Student: How does a binder cover a surface where aromatic rings lie among acidic and basic side chains? The target is an archaeal protein containing a TrmB transcription regulator N-terminal domain, and the design is a two-helix minibinder of 64 residues.

Target: MEKSVFLKEEGNTPKNRIWSFLIVHSEYDYSMKDIARFSKVGYTTLKEIWKELRLKNIVVQTRTVGKAKMFRLNLKNPVVNKFTDYYWTVVDSVVRRENNVEEQNQHGSPSIGAIPVSARHF

Starting binder: QRRRRRRRRRRRRLLREYRKKARPYVEEMDEARRSGDGPEGKERYEKAVEKFLKFYDEFLEQFL

In silico complex, binder last:
């Protein structure tokens, strides 16, 4: 079962799972094996995608812990910043659609009295 | 526009709270990785990863 709003809307692909993990956890660095496991992507598939992410400067190596090379999302890259904005815009747009349905039910039917959140009172 | 700003504020607050709670899991994974490649180090690392994975999966549900 898909639990991520972004993956439900944009597709549950290996690349999208990697982006979702990196965006949510952009304050920390992780090994490639960690990222593969948490994104539910096979390590071989991750290695193929990682070549592209490194080439495009989407991820950067930060440090080495033991034998593990650590990486994080490159927040200095404008492409990363724009995709991150898109990610959250998609998430927020789903919430907006759900609120519109609730508002339509409230206006087009006898009052149910349900107002989803305080910010939706008009 | 007001509802859009309120949804973004709530989401950002939830993300900040998540990230604070995630820190000890990330730190434990780092410590386990530094403790060596012996059976005890590998077991510690796998336990740390399993806990973080469960925590991360639960966070994703909160964004719906």
């Amino acid at each position: 079962m898909e639990k991520s709003v972004f993956l439900k809307e944009e597709g549950n692909t290996p690349k999208n799972r990697i982006w979702s993990f990196l965006i949510v956890h952009s304050e920390y660095d992780y090994s490639m094996k960690d990222i593969a496991r948490f994104s539910k992507v096979g390590y071989t598939t991750l290695k193929e995608i990682w070549k592209e992410l490194r080439l495009k400067n989407i991820v950067v190596q930060t440090r080495t812990v033991g034998k593990a090379k650590m990486f994080r999302l490159n927040l200095k890259n404008p492409v990363v910043n724009k995709f991150t904005d898109y990610y959250w815009t998609v998430v927020d747009s789903v919430v907006r659609r759900e609120n519109n349905v609730e508002e339509q039910n409230q206006h087009g039917s006898p009052s149910i009295g349900a107002i989803p959140v305080s910010a939706r009172h008009f | 526009q007001r509802r859009r700003r309120r949804r973004r504020r709530r989401r950002r607050r939830l993300l900040r709270e998540y990230r604070k709670k995630a820190r000890p899991y990330v730190e434990e994974m780092d410590e386990a990785r530094r403790s060596g490649d012996g059976p005890e180090g590998k077991e510690r690392y796998e336990k740390a990863v399993e806990k973080f994975l469960k925590f991360y999966d639960e966070f994703l549900e909160q964004f719906l």

Tutor: It has to combine nonpolar packing with suitable partners for polar groups. All structures and binding effects here are computed predictions, not measurements.

Student: What does Phe59Tyr do in the binder's second helix?

Tutor: Predicted affinity falls. Phe59 only grazes target Val24, and tyrosine finds no steady partner, so its hydroxyl appears to offer nothing. Binder Phe52 also loses packing against target His25 and Tyr30. The starting design remains the incumbent.

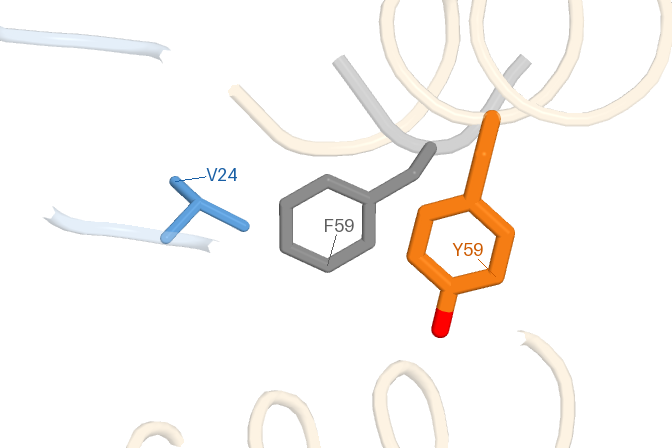
Phe59Tyr is shown near target Val24, with the old side chain gray, the new one orange and the target blue. Each close-up shows one of several predicted models, with close polar atoms joined by dashes; the description keeps to bonds found in a majority of the models.

Student: And Tyr45His, in the same helix?

Tutor: This candidate ranks far higher and becomes the incumbent. Both side chains hydrogen-bond to target Asp34, so that contact alone doesn't explain the gain. The pose shifts, and binder Arg7 leaves the like-charged target Arg96, bonding to the backbone of Asp92 and packing against Val94. The smaller ring may allow better seating overall, although binder Arg19 loses its salt bridge to target Glu27.

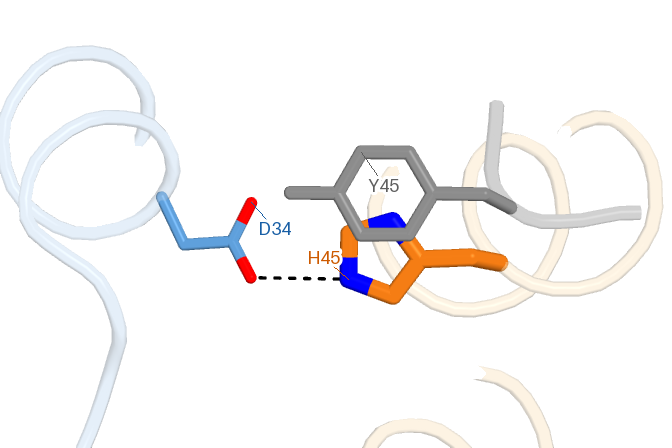
Tyr45His is shown with target Asp34.

Student: With His45 in place, what about Gln62Tyr, late in the second helix?

Tutor: Predicted binding is about the same. The pose moves, but either residue merely brushes target Arg96, leaving the added ring little to rest against. Gln62 stays.

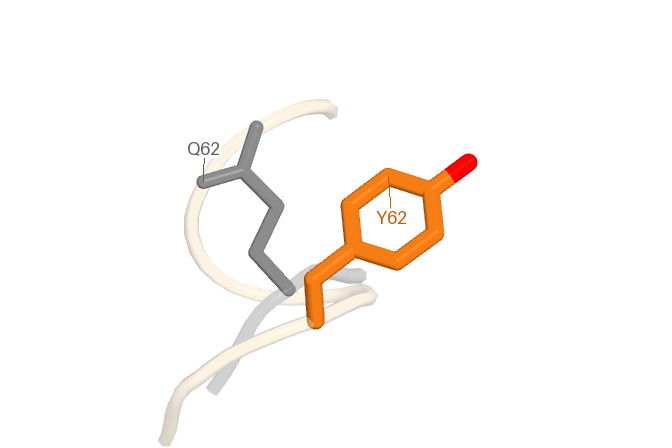
Gln62Tyr is shown with the old binder laid onto the new pose and no target residue close enough to draw.

Student: How does Arg19Lys fare in the first helix?

Tutor: It is predicted to bind far worse, so Arg19 stays. Arginine hydrogen-bonds to the target backbone at Ile23 and Val24. Lysine still lies against target Glu27 and gains a backbone bond to Tyr28, but loses the original bonds. Charge alone probably cannot replace arginine's broad, planar array of donors.

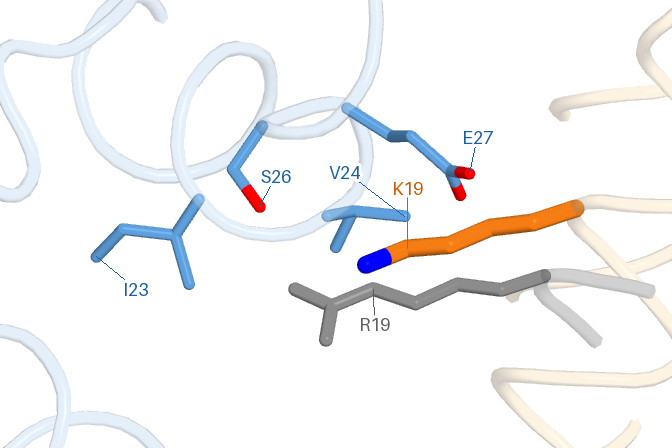
Arg19Lys is shown with target Ile23, Val24, Ser26 and Glu27.

Student: What about Arg4Leu, near that helix's start?

Tutor: The ranking hardly moves, and Arg4 is retained. Arginine rests against target Asp92, whereas leucine meets neighboring Ser93 in a shifted pose, apparently an even trade.

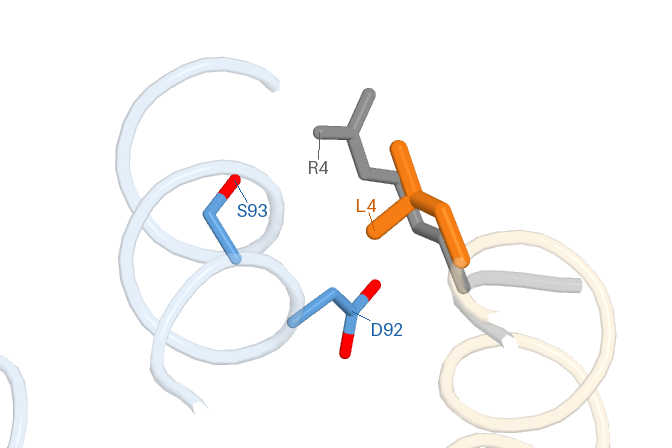
Arg4Leu appears beside target Asp92 and Ser93.

Student: And Asp37Glu, in the loop between the helices?

Tutor: Predicted affinity is essentially unchanged. Aspartate skims target Gly66 and Lys67, while the longer glutamate packs against Lys67 and hydrogen-bonds to its backbone. These added contacts bring no evident benefit, and Asp37 stays.

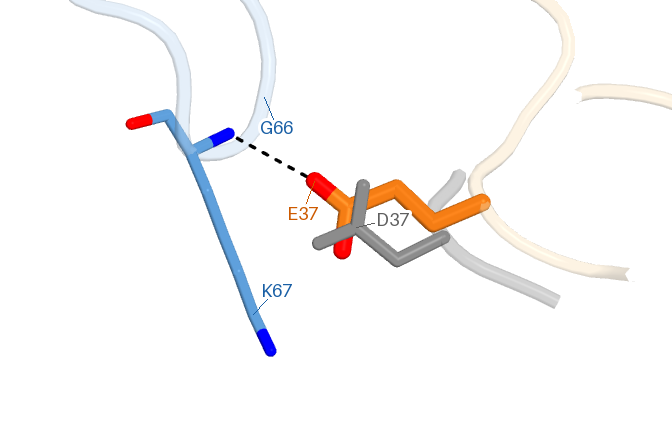
Asp37Glu appears beside target Gly66 and Lys67.

Student: What happens with Tyr56Ser, in the second helix?

Tutor: It is predicted to destabilize the complex greatly. Tyrosine lies against the rings of target Phe21 and His25, whereas serine scarcely reaches His25. Losing that aromatic packing is the likely cost, and the incumbent stands.

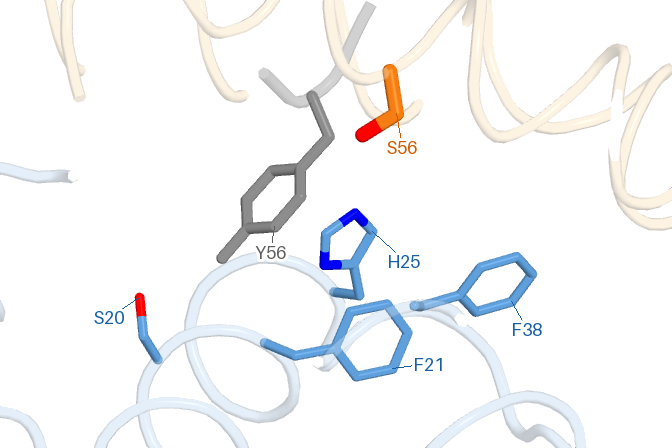
Tyr56Ser is shown with target Ser20, Phe21, His25 and Phe38.

Student: And Arg7Phe, in the first helix?

Tutor: It ranks about level with the incumbent and isn't kept. Phenylalanine gives up arginine's bond to the target's Asp92 backbone and its contact with Val94, but packs against Val95, Arg96 and Asn99. The new packing may offset the loss.

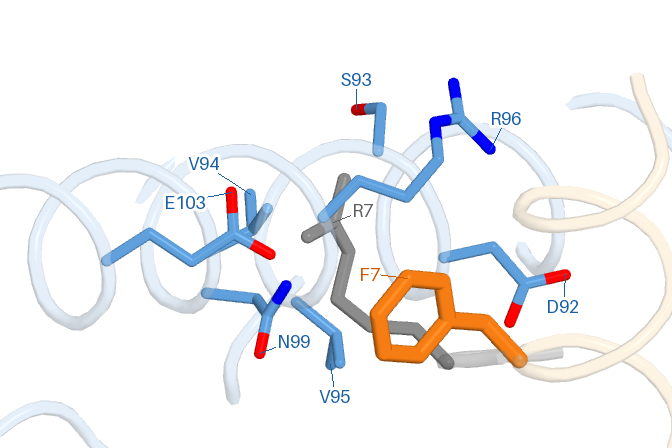
Arg7Phe is shown with target residues including Asp92, Val94, Val95, Arg96 and Asn99.

Student: What does Tyr56Val do?

Tutor: Predicted affinity falls sharply, so Tyr56 stays. Valine keeps contact with target His25 but loses Phe21, and the pose shifts. Together with serine, this suggests that the position needs a large ring's reach, which a short nonpolar side chain lacks.

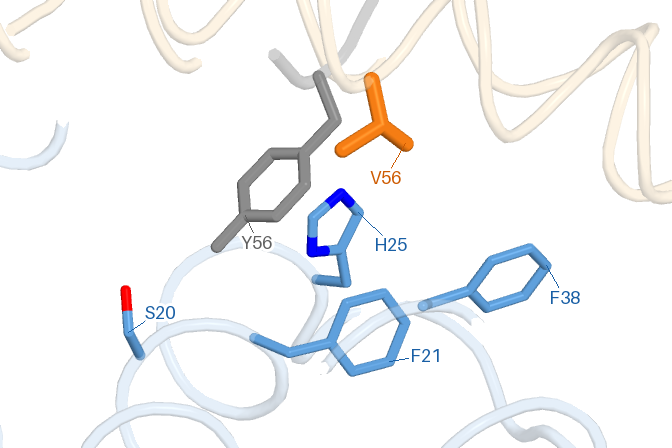
Tyr56Val is shown with target Ser20, Phe21, His25 and Phe38.

Student: How about Phe63Trp, at the end of the second helix?

Tutor: Predicted binding changes little. The backbone hydrogen bond from Phe63 to target Arg96 gives way to a glancing contact, and the larger ring gains no steady packing. The incumbent remains.

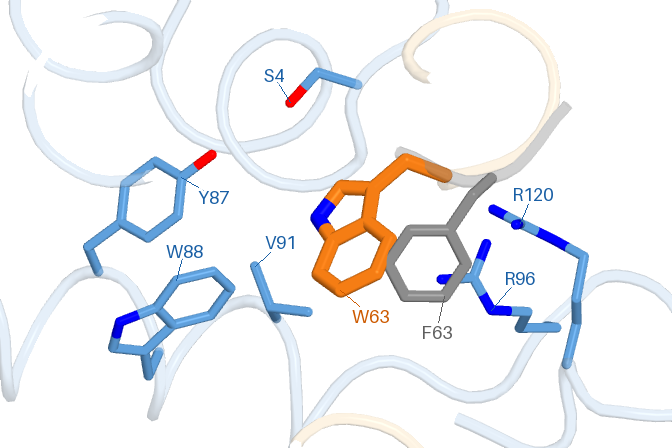
Phe63Trp is shown with target residues including Tyr87, Trp88, Val91 and Arg96.

Student: And Phe63Asn?

Tutor: This also ranks about the same, and Phe63 is retained. Asparagine preserves the backbone bond to target Arg96. With both a bulkier ring and a small polar group tolerated, this side chain seems to contribute little.

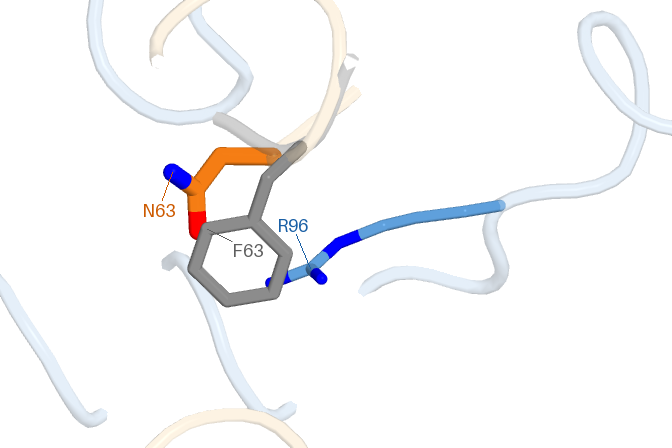
Phe63Asn appears beside target Arg96.

Student: What about Phe52Leu, midway along the second helix?

Tutor: It is predicted to improve binding and joins His45 in the new incumbent. Phenylalanine contacts target Phe21, His25 and Phe38, while leucine keeps only Phe38. As the pose shifts, however, binder Tyr56 gains hydrogen bonds to target Ser20, and binder Met29 meets target Asp34. Less bulk here may let the surrounding residues settle better.

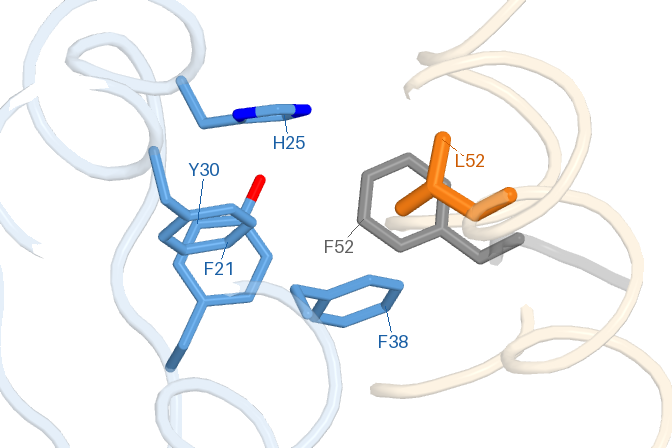
Phe52Leu is shown with target Phe21, His25, Tyr30 and Phe38.

Student: On that background, what does Tyr18Leu do in the first helix?

Tutor: It is predicted to impair binding severely. Tyrosine packs against target Val24 and His25 and hydrogen-bonds to His25. Leucine retains only the His25 packing, probably because it is shorter and has no polar group. Tyr18 stays.

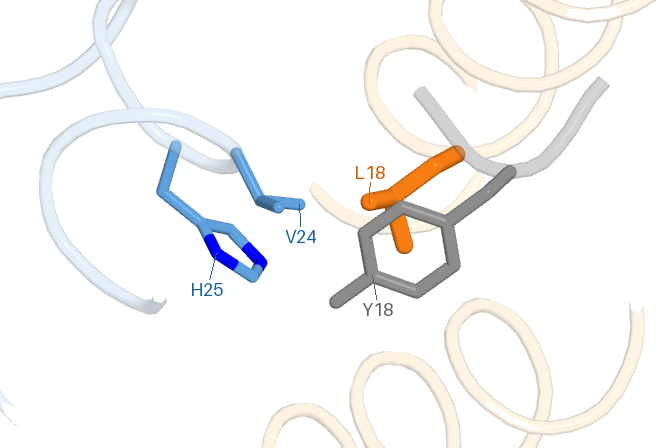
Tyr18Leu appears beside target Val24 and His25.

Student: And Arg34Lys, near that helix's end?

Tutor: Predicted affinity holds roughly steady. Either residue places a positive charge near target Arg63, so any repulsion presumably persists. The substitution isn't carried forward.

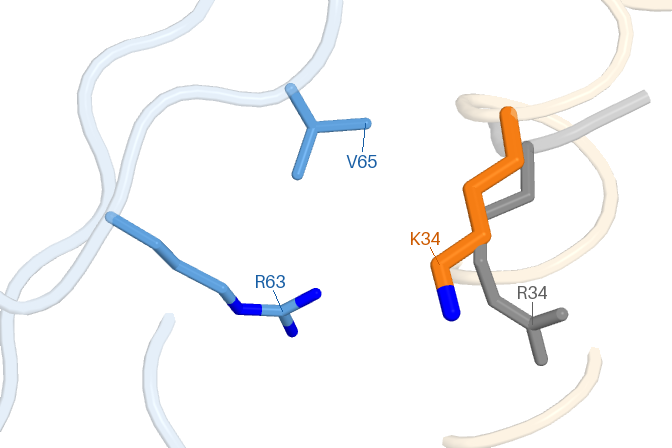
Arg34Lys appears beside target Arg63 and Val65.

Student: How does Arg7Val compare?

Tutor: It is predicted to bind about as well, and Arg7 stays. Valine loses the bond to the target's Asp92 backbone but packs against Asp92, Val95 and Arg96. As with phenylalanine, that bond looks replaceable, which cautions against crediting it for the Tyr45His gain.

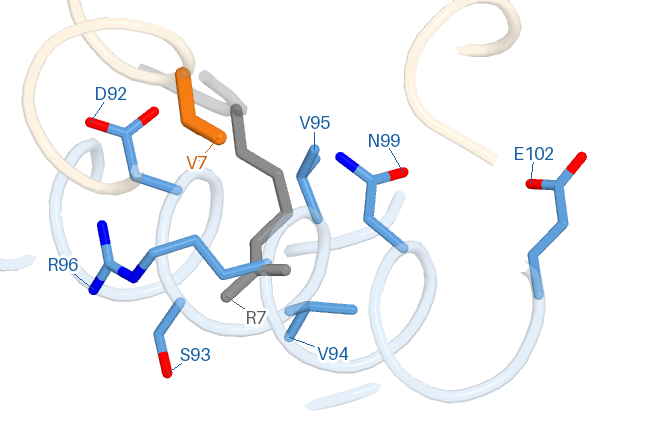
Arg7Val is shown with target residues including Asp92, Val95 and Arg96.

Student: What about Leu64Ala, at the binder's C-terminus?

Tutor: The ranking is much the same, so Leu64 remains. Leucine touches target Lys3 and Ser4, and alanine only Lys3, suggesting that the extra packing at this tip matters little.

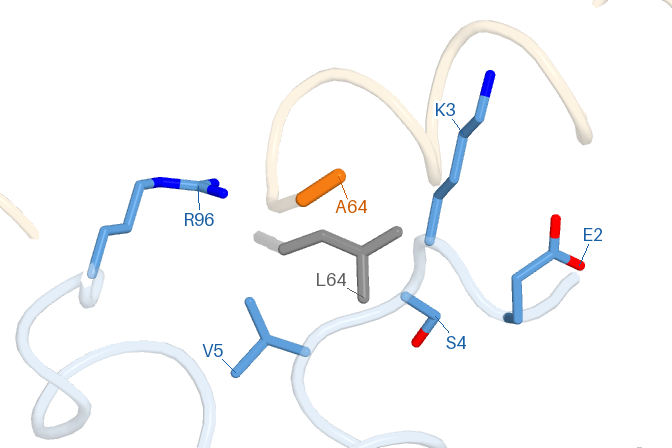
Leu64Ala is shown with target residues including Lys3 and Ser4.

Student: Which design is best overall?

Tutor: The one carrying Tyr45His + Phe52Leu. It ranks far higher than the start, and its interface is predicted with confidence.

Final binder: QRRRRRRRRRRRRLLREYRKKARPYVEEMDEARRSGDGPEGKERHEKAVEKLLKFYDEFLEQFL

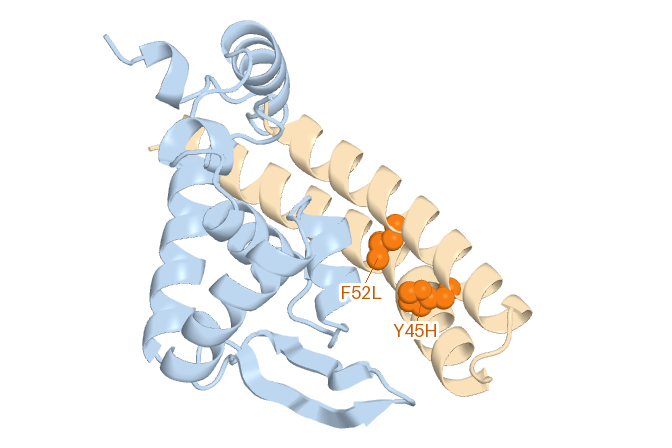
The final complex is shown with the target pale blue, the binder pale orange and the side chains from Tyr45His + Phe52Leu as orange spheres.

Student: What does this target want from a binder?

Tutor: The predictions favor a firm hold on the target stretch from Ser20 to His25. On the binder, that means rings that both pack and hydrogen-bond at Tyr18 and Tyr56, and Arg19 to engage the target backbone. Avoid leucine at 18, lysine at 19, and short side chains such as serine or valine at 56. Position 59 does better as phenylalanine than as tyrosine.

Elsewhere they favor somewhat less bulk: histidine at binder position 45, still bonding to target Asp34, and leucine at 52, still packing against target Phe38. The substitutions tried at binder positions 4, 7, 34, 37, 62, 63 and 64 make little predicted difference, even when they add contacts. How the central side chains fit together appears to matter more than extra contacts at the edges.